# Minibinder mutants against elongation factor 1-beta

The target was elongation factor 1-beta.

Target sequence: MRFYWAIKLLEGMSMGKHFVLAITDVMPEGVLSDDEMEELKAKLEEALKPLDTVIEVCKFEPVAFGLKKFKMRLKIPEELEGGTQPVEDALEAVDGIQRAEIGMVSRI

Starting binder: VSKEKIELLEYIYEQLKIIFDALENGHVSPEERSHLYSLADANEVAAYQLFEKITGKGEIYRKIFKKLPRREKLIKLIALVKKTIENAKNN

Co-folded model of the target and the binder:
């Protein structure tokens, strides 16, 4: 028979892990091939690791002038210090990124 | 400055003005606004490539403008594209 405190601790740990899903647009600085887009995506993933943030979905969406953007769904820890701003800042800091912008955010 | 570069800048100028007007005065859905933002970003990147080829200052402008709020950046970018066209035609 489990002790009441052990059950409450486990429930608190499980219930304390919440995430937000963020639809995010990331614009590269120039025209990239699909292979170059995959390489840049890997750099974005590395930049997000310190923030415990995962790229769940990533599409290469054509825009204009041969330019493509990343259309991403990010899974971001709700408890992340500073909210979503550090995530945008980290993405924009990657060499080859013109803009990163988090739009729609929802809690899971 | 080649005629092709000037014509592309003129195209970018007109596109940015249309996008700005739509964002400021249009009744756009959230989806339409997102699309307009993407189009603005693509025109911006194309403009920097042309500024670099024409003036050698494309990268400088890109870094300066990266820090600006979207509305302020769009206003200043439109003005810079127009000035670059005018200077290119006079030289």
């Amino acid at each position: 028979m489990r002790f009441y405190w052990a059950i409450k601790l486990l429930e608190g740990m499980s219930m304390g892990k919440h995430f937000v899903l963020a639809i995010t647009d990331v614009m590269p600085e120039g025209v990239l091939s699909d292979d170059e887009m995959e390489e840049l995506k890997a750099k974005l993933e590395e930049a997000l690791k310190p923030l415990d943030t995962v790229i769940e979905v990533c599409k290469f969406e054509p825009v204009a002038f041969g330019l493509k953007k990343f259309k991403m769904r990010l899974k971001i820890p709700e408890e992340l210090e500073g909210g979503t701003q550090p995530v945008e800042d980290a993405l924009e800091a990657v060499d080859g990124i013109q803009r990163a912008e988090i739009g729609m955010v929802s809690r899971i | 400055v080649s005629k092709e570069k000037i014509e592309l800048l003129e195209y970018i100028y007109e596109q940015l003005k249309i996008i700005f007007d739509a964002l400021e005065n249009g009744h756009v859905s959230p989806e339409e606004r997102s699309h307009l933002y993407s189009l603005a970003d693509a025109n911006e990147v194309a403009a920097y490539q042309l500024f670099e080829k024409i003036t050698g200052k494309g990268e400088i402008y890109r870094k300066i403008f990266k820090k600006l709020p979207r509305r302020e950046k769009l206003i200043k970018l439109i003005a810079l594209v127009k000035k670059t066209i005018e200077n290119a035609k006079n030289n």

Every structure and every effect on binding described here was predicted by computation, not measured.

## Val45Asn

Against the target, Val45Asn made for a worse predicted binder. Val45, in the binder's second helix, had rested against the target's Glu29, Leu67 and Gln98, and the mutant could not be placed reliably. Asparagine is close to valine in size but polar, so it probably made a poor partner for the leucine. The starting design remained the current lead.

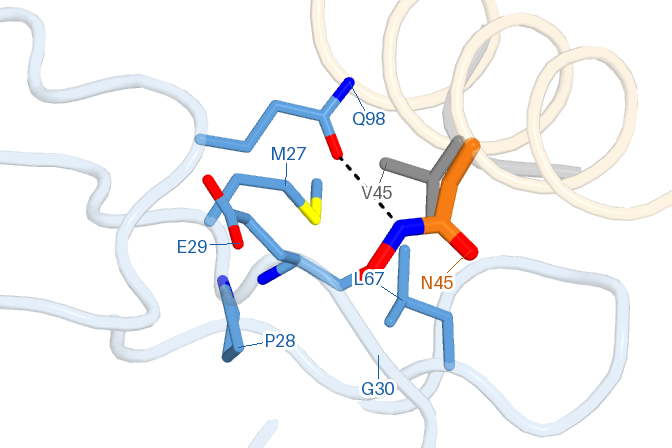
Val45Asn, with the old side chain in gray, the new one in orange, and target residues including Glu29, Leu67 and Gln98 in blue. Only one of the repeated predictions is pictured each time, with dashes for its possible hydrogen bonds; a bond that most other predictions lack is treated as absent in the text.

## Ala42Asn

In the model, Ala42Asn appeared to leave the binder far worse at binding the target. The methyl group of Ala42, also in helix 2, had sat against the target's Val63. With asparagine there, no convincing complex emerged, perhaps because a larger, polar group did not fit this close hydrophobic contact. The mutation was dropped.

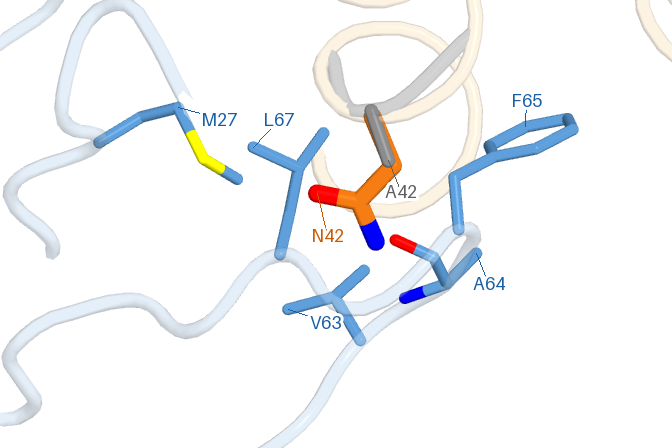
Ala42Asn laid onto the earlier design's pose, with target residues including Val63, Ala64 and Phe65.

## Asn43Lys

The model suggested that Asn43Lys left affinity for the target much lower than before. Asn43 was among the helix 2 residues lying against the target's Phe65, a loop residue that also met helix 1. The mutant's binding mode was uncertain, but a long, charged lysine may have disturbed the fit around that ring. Asn43 stayed.

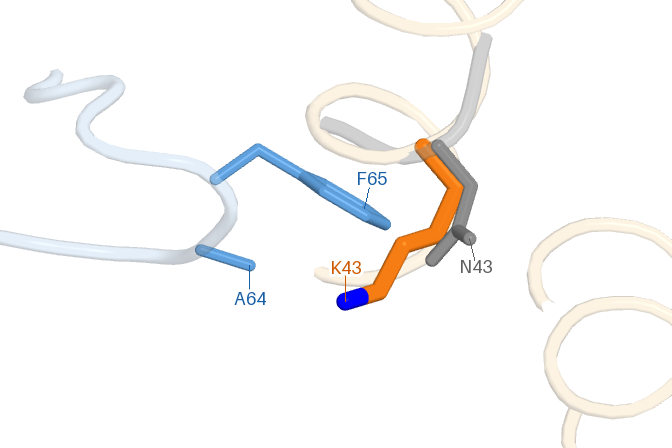
Asn43Lys laid onto the earlier design's pose, beside the target's Ala64 and Phe65.

## Arg62His

Variant Arg62His behaved as a compromised binder in the prediction. From helix 3, Arg62 had touched the target's Glu29 and Gln98 and formed a salt bridge with Glu29. The shorter, mostly neutral histidine still touched both and hydrogen-bonded to Gln98, but the salt bridge was gone. The binder's Lys66 paired with Glu29 instead and lost its hydrogen bond to the backbone of the target's Glu92. This exchange apparently did not make up for the arginine, which was retained.

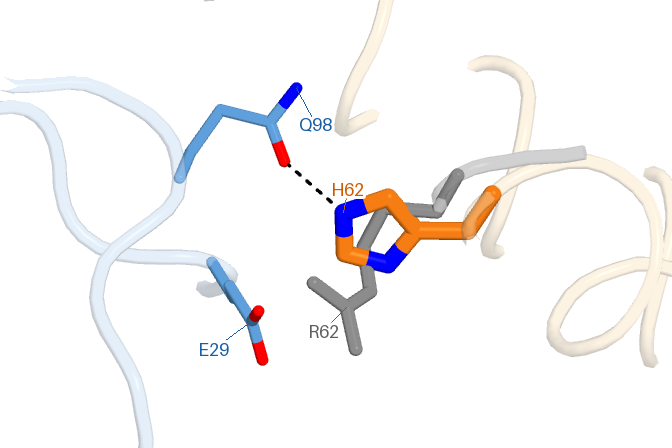
Arg62His with the target's Glu29 and Gln98.

## Ala46Trp

If Ala46Trp were made, binding to the target would probably be severely compromised. Ala46, in helix 2, had lain against the target's Phe65, and the mutant gave no dependable complex. Aromatic rings often pair well, but tryptophan probably took up the room that the small alanine had left for the phenylalanine. The current lead was unchanged.

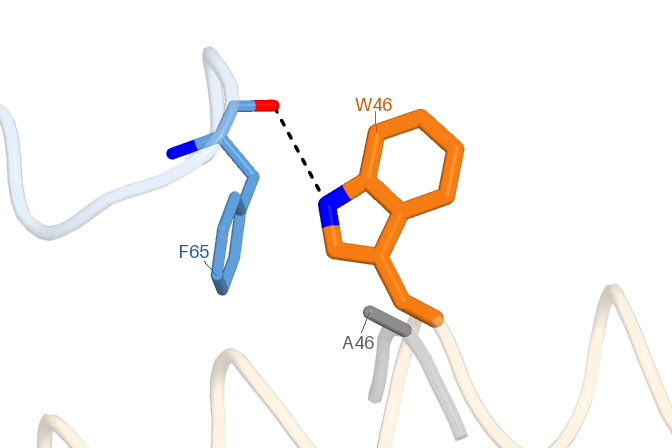
Ala46Trp beside the target's Phe65.

## Val45Pro

With Val45Pro, the binder's predicted grip on the target was greatly loosened. The model found no trustworthy arrangement to replace the one in which valine met the target's Glu29, Leu67 and Gln98. Proline lacks the backbone NH that a helix needs and may have distorted helix 2, which would explain why it fared even worse than asparagine. Val45 was kept.

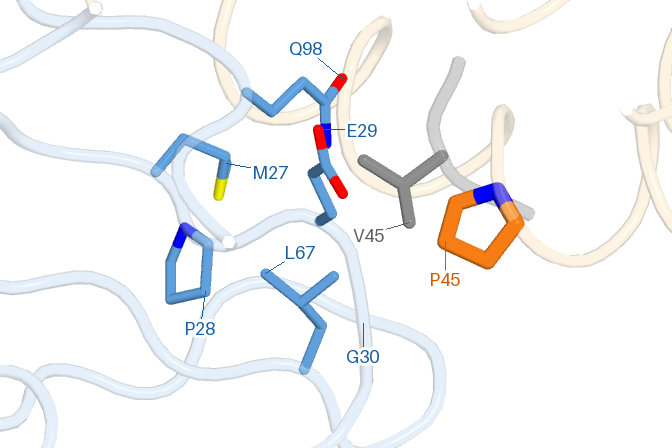
Val45Pro with target residues including Glu29, Leu67 and Gln98.

## Tyr37Arg

Tyr37Arg made for a better predicted binder against the target. Tyr37, in helix 2, had only grazed the target's Glu101, whereas arginine formed a salt bridge with it. The binder's Ser34 also gained a hydrogen bond to the target's Asp25. A long, positive side chain seemed to suit this acidic strand residue, and the mutant became the current lead.

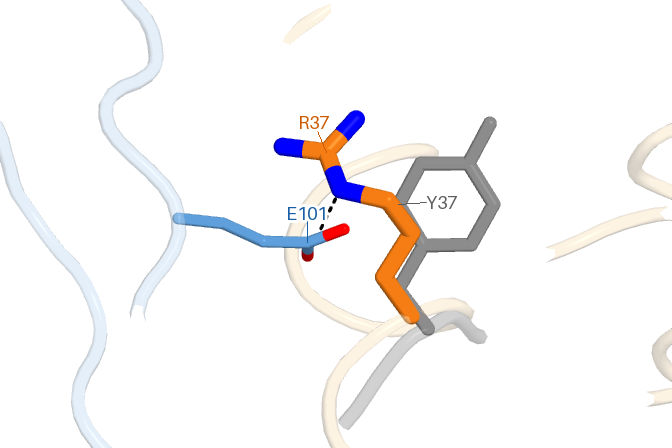
Tyr37Arg beside the target's Glu101.

## Ala79Pro

In the model, Ala79Pro appeared to leave the binder no better or worse at binding. Position 79 lay in helix 4, and neither alanine nor proline made a lasting contact with the target. The mutation was not adopted, and the Tyr37Arg mutant remained the current lead.

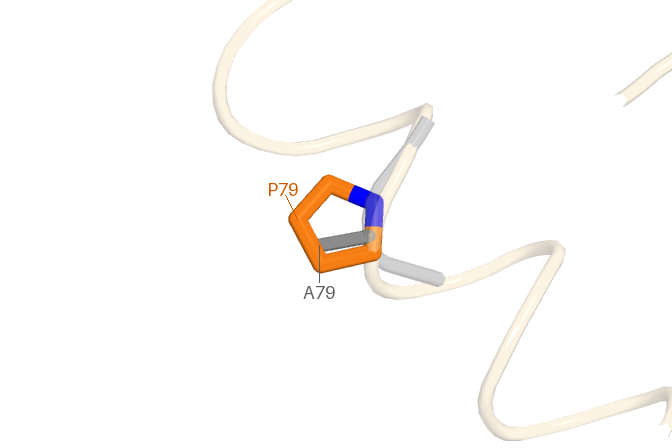
Ala79Pro, with no target residue close enough to be drawn.

## Ala42Met

The model suggested that Ala42Met left affinity far below that of the current lead. The binder's Ala42 had been nestled against the target's Val63 and Ala64, and the mutant could not be docked with any certainty. Since hydrophobic methionine fared badly just as polar asparagine had, the likely problem for both was size. Alanine stayed.

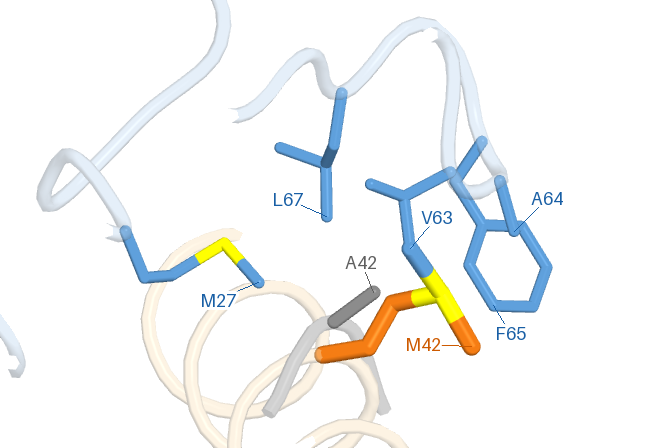
Ala42Met with target residues including Val63, Ala64 and Phe65.

## Leu39Ala

Variant Leu39Ala behaved as a weaker binder in the prediction and was discarded. Leu39, in helix 2, had brushed the target's Val63 and Ala64, while alanine reached only Val63, and lightly. So small a change in contact did not clearly explain the result. The leucine may also have supported the binder's own fold.

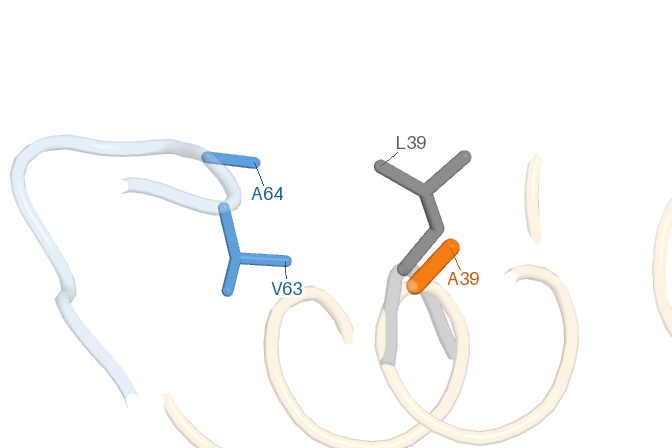
Leu39Ala with the target's Val63 and Ala64.

## Asn25His

If Asn25His were made, binding would probably be more or less untouched. Neither residue at this helix 1 position engaged the target consistently, so exchanging one polar side chain for another had little to act on. The current lead kept Asn25.

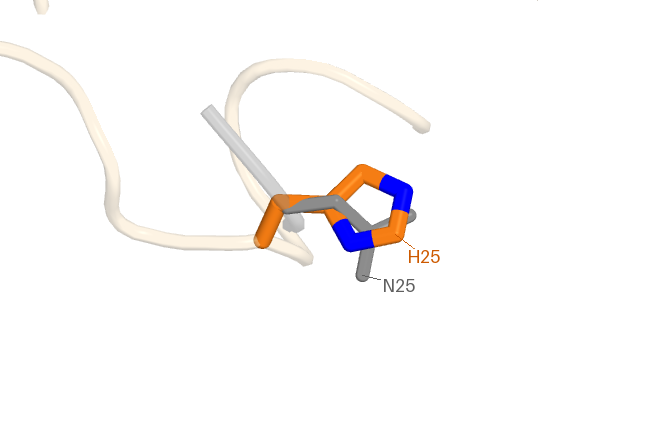
Asn25His, with no target residue near enough to appear.

## Lys73Ser

Lys73Ser tightened the binder's predicted grip on the target. Lys73, in helix 4, had held a positive charge close to the target's Arg99. Serine removed that charge and hydrogen-bonded to the arginine. Elsewhere, the binder's Glu44 gained a salt bridge with Arg99, its Arg37 settled against the target's Glu101, and its Arg62 hydrogen-bonded to the target's Gln98. Relief of repulsion was a plausible cause of the gain. The mutant, which also carried Tyr37Arg, became the current lead.

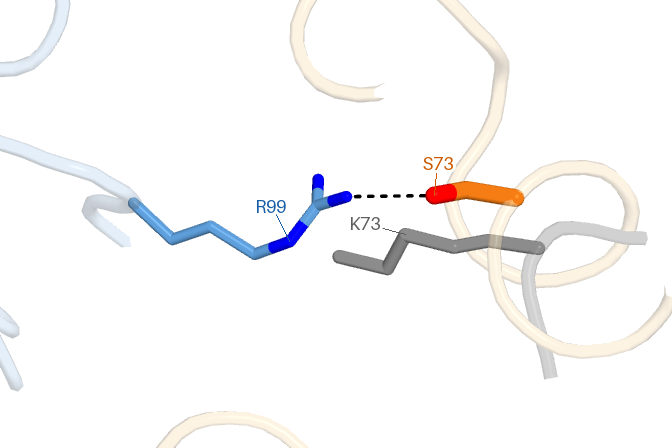
Lys73Ser beside the target's Arg99.

## Ile12Met

Against the target, Ile12Met made for a poorer predicted binder. Ile12, in helix 1, had pressed against the target's Phe65, but methionine did not hold that contact, and the binder's neighboring Tyr11 lost the ring too. The binder's Ser34 also lost its hydrogen bond to Asp25 and its Arg37 lay less closely against Glu101, although its Lys66 came to touch Gln98. The branched, stiffer isoleucine probably shaped the site for Phe65 better, and it was retained.

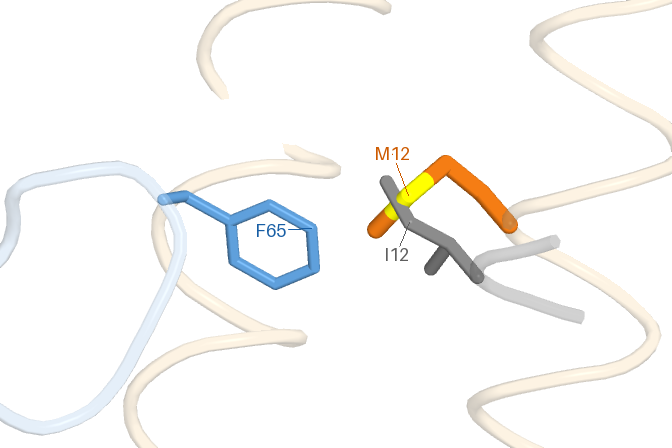
Ile12Met beside the target's Phe65.

## Ala79Pro

Applied to the current lead that now contained Ser73, Ala79Pro appeared in the model to leave the binder better at binding. Position 79 still had no lasting contact with the target. The binder's Ser34 and Ser73 lost their hydrogen bonds to the target's Asp25 and Arg99, respectively, and its Arg37 lost close packing with Glu101. The contacts therefore did not explain the gain. The mutant became the current lead, carrying Arg37, Ser73 and Pro79.

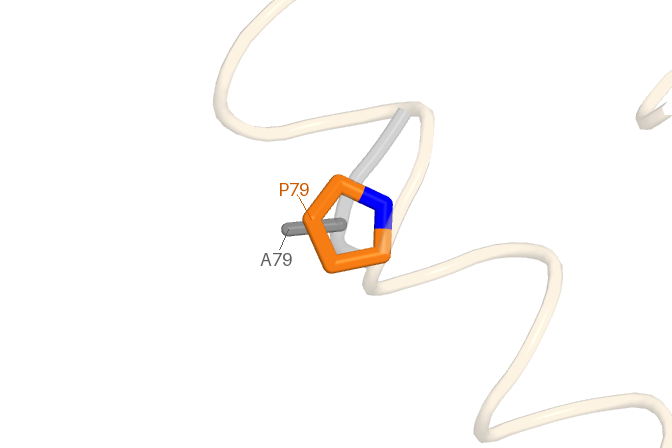
Ala79Pro, with no target residue within drawing distance.

## Ser73Tyr

The model suggested that Ser73Tyr left affinity higher than before. In the current lead, Ser73 made only glancing contact with the target's Arg99, whereas tyrosine lay against it. An aromatic ring can offer arginine a broad surface without the repulsion that lysine brought, which may account for the gain.

The binder's Glu44 also moved against Arg99, the backbone of the binder's own Phe65 hydrogen-bonded to it, and the binder's Lys66 touched Gln98. Like-charge encounters disappeared between the binder's Arg70 and the target's Arg99, and between the binder's Glu59 and the target's Glu29. The mutant became the current lead.

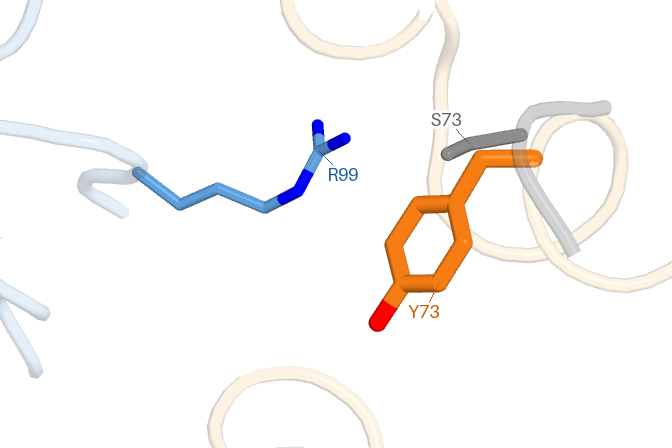
Ser73Tyr beside the target's Arg99.

## Ser38Lys

Variant Ser38Lys behaved as a compromised binder in the model. Ser38, in helix 2, had touched and hydrogen-bonded to the target's Lys69. Lysine still touched Lys69 and formed a salt bridge with the target's Asp25, and the binder's Arg37 regained its bridge to Glu101. However, the hydrogen bond was lost, as was the contact between the binder's Leu8 and the target's Phe65. Those losses apparently outweighed the new charge pairs, and Ser38 stayed.

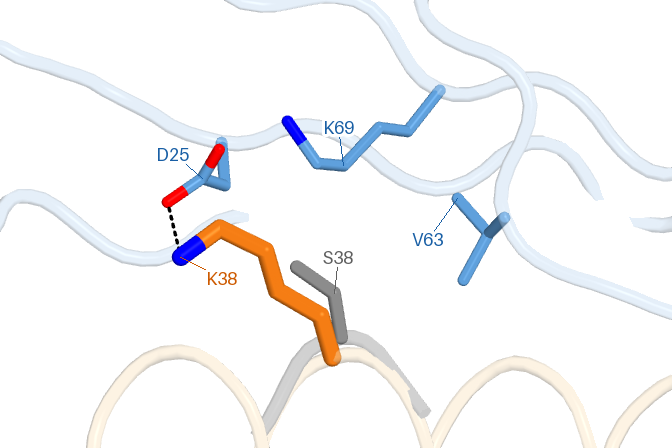
Ser38Lys with the target's Asp25, Val63 and Lys69.

## Ser34Arg

If Ser34Arg were made, binding would probably be about the same. Ser34, in helix 2, had only skimmed the target's Asp25 and Lys71. Arginine formed a salt bridge with Asp25 but also brought its charge near the target's Lys69 and Lys71, so attraction and repulsion may have cancelled. The mutation was not carried forward.

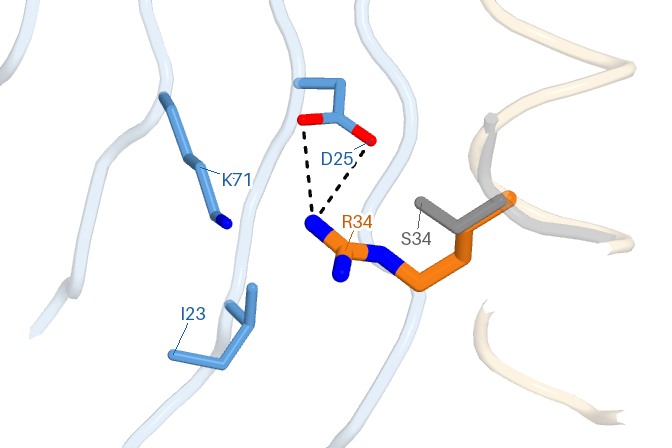
Ser34Arg with the target's Ile23, Asp25 and Lys71.

## Final design

The best design was Tyr37Arg + Lys73Tyr + Ala79Pro, with position 73 having passed through serine. It was predicted to bind far better than the starting design, and its interface was modelled with confidence.

Final sequence: VSKEKIELLEYIYEQLKIIFDALENGHVSPEERSHLRSLADANEVAAYQLFEKITGKGEIYRKIFKKLPRREYLIKLIPLVKKTIENAKNN

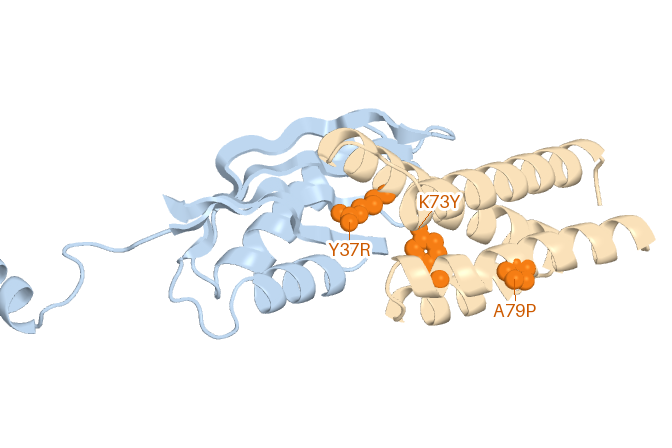
The final complex, with the target in pale blue, the binder in pale orange, and the side chains that differ from the start as orange spheres.

## What the target wants from a binder

The predictions favored a snug, uncharged site for the target's Phe65, built from the binder's Leu8, Tyr11, Ile12, Asn43 and Ala46. Nearby, they favored small alanine at binder position 42 against the target's Val63, hydrophobic valine at 45 against Leu67, and leucine at 39. Extra bulk at 42 or 46, lysine at 43, methionine at 12, and asparagine or proline at 45 were all disfavored.

Around the target's Arg99, the modelled interface used the binder's acidic Asp41 and Glu44 and backbone hydrogen bonds from its Phe65 and Leu68. Binder position 73 did best with an aromatic side chain and worst with a positive one.

Positive side chains were favored opposite the target's glutamates. The binder's Arg62 paired with Glu29 and its Arg70 with Glu101, while its Lys66 bonded to the backbone of Glu92 and Ile97. Arginine at binder position 37 also helped in the predictions, though its salt bridge did not persist in the final model. Near the target's Asp25, which is flanked by Lys69 and Lys71, added positive charge brought no predicted benefit, and a small hydrogen-bonding serine was preferred at binder position 38. Pro79 helped in only one background and for no evident reason, so the predictions offered no general case for it.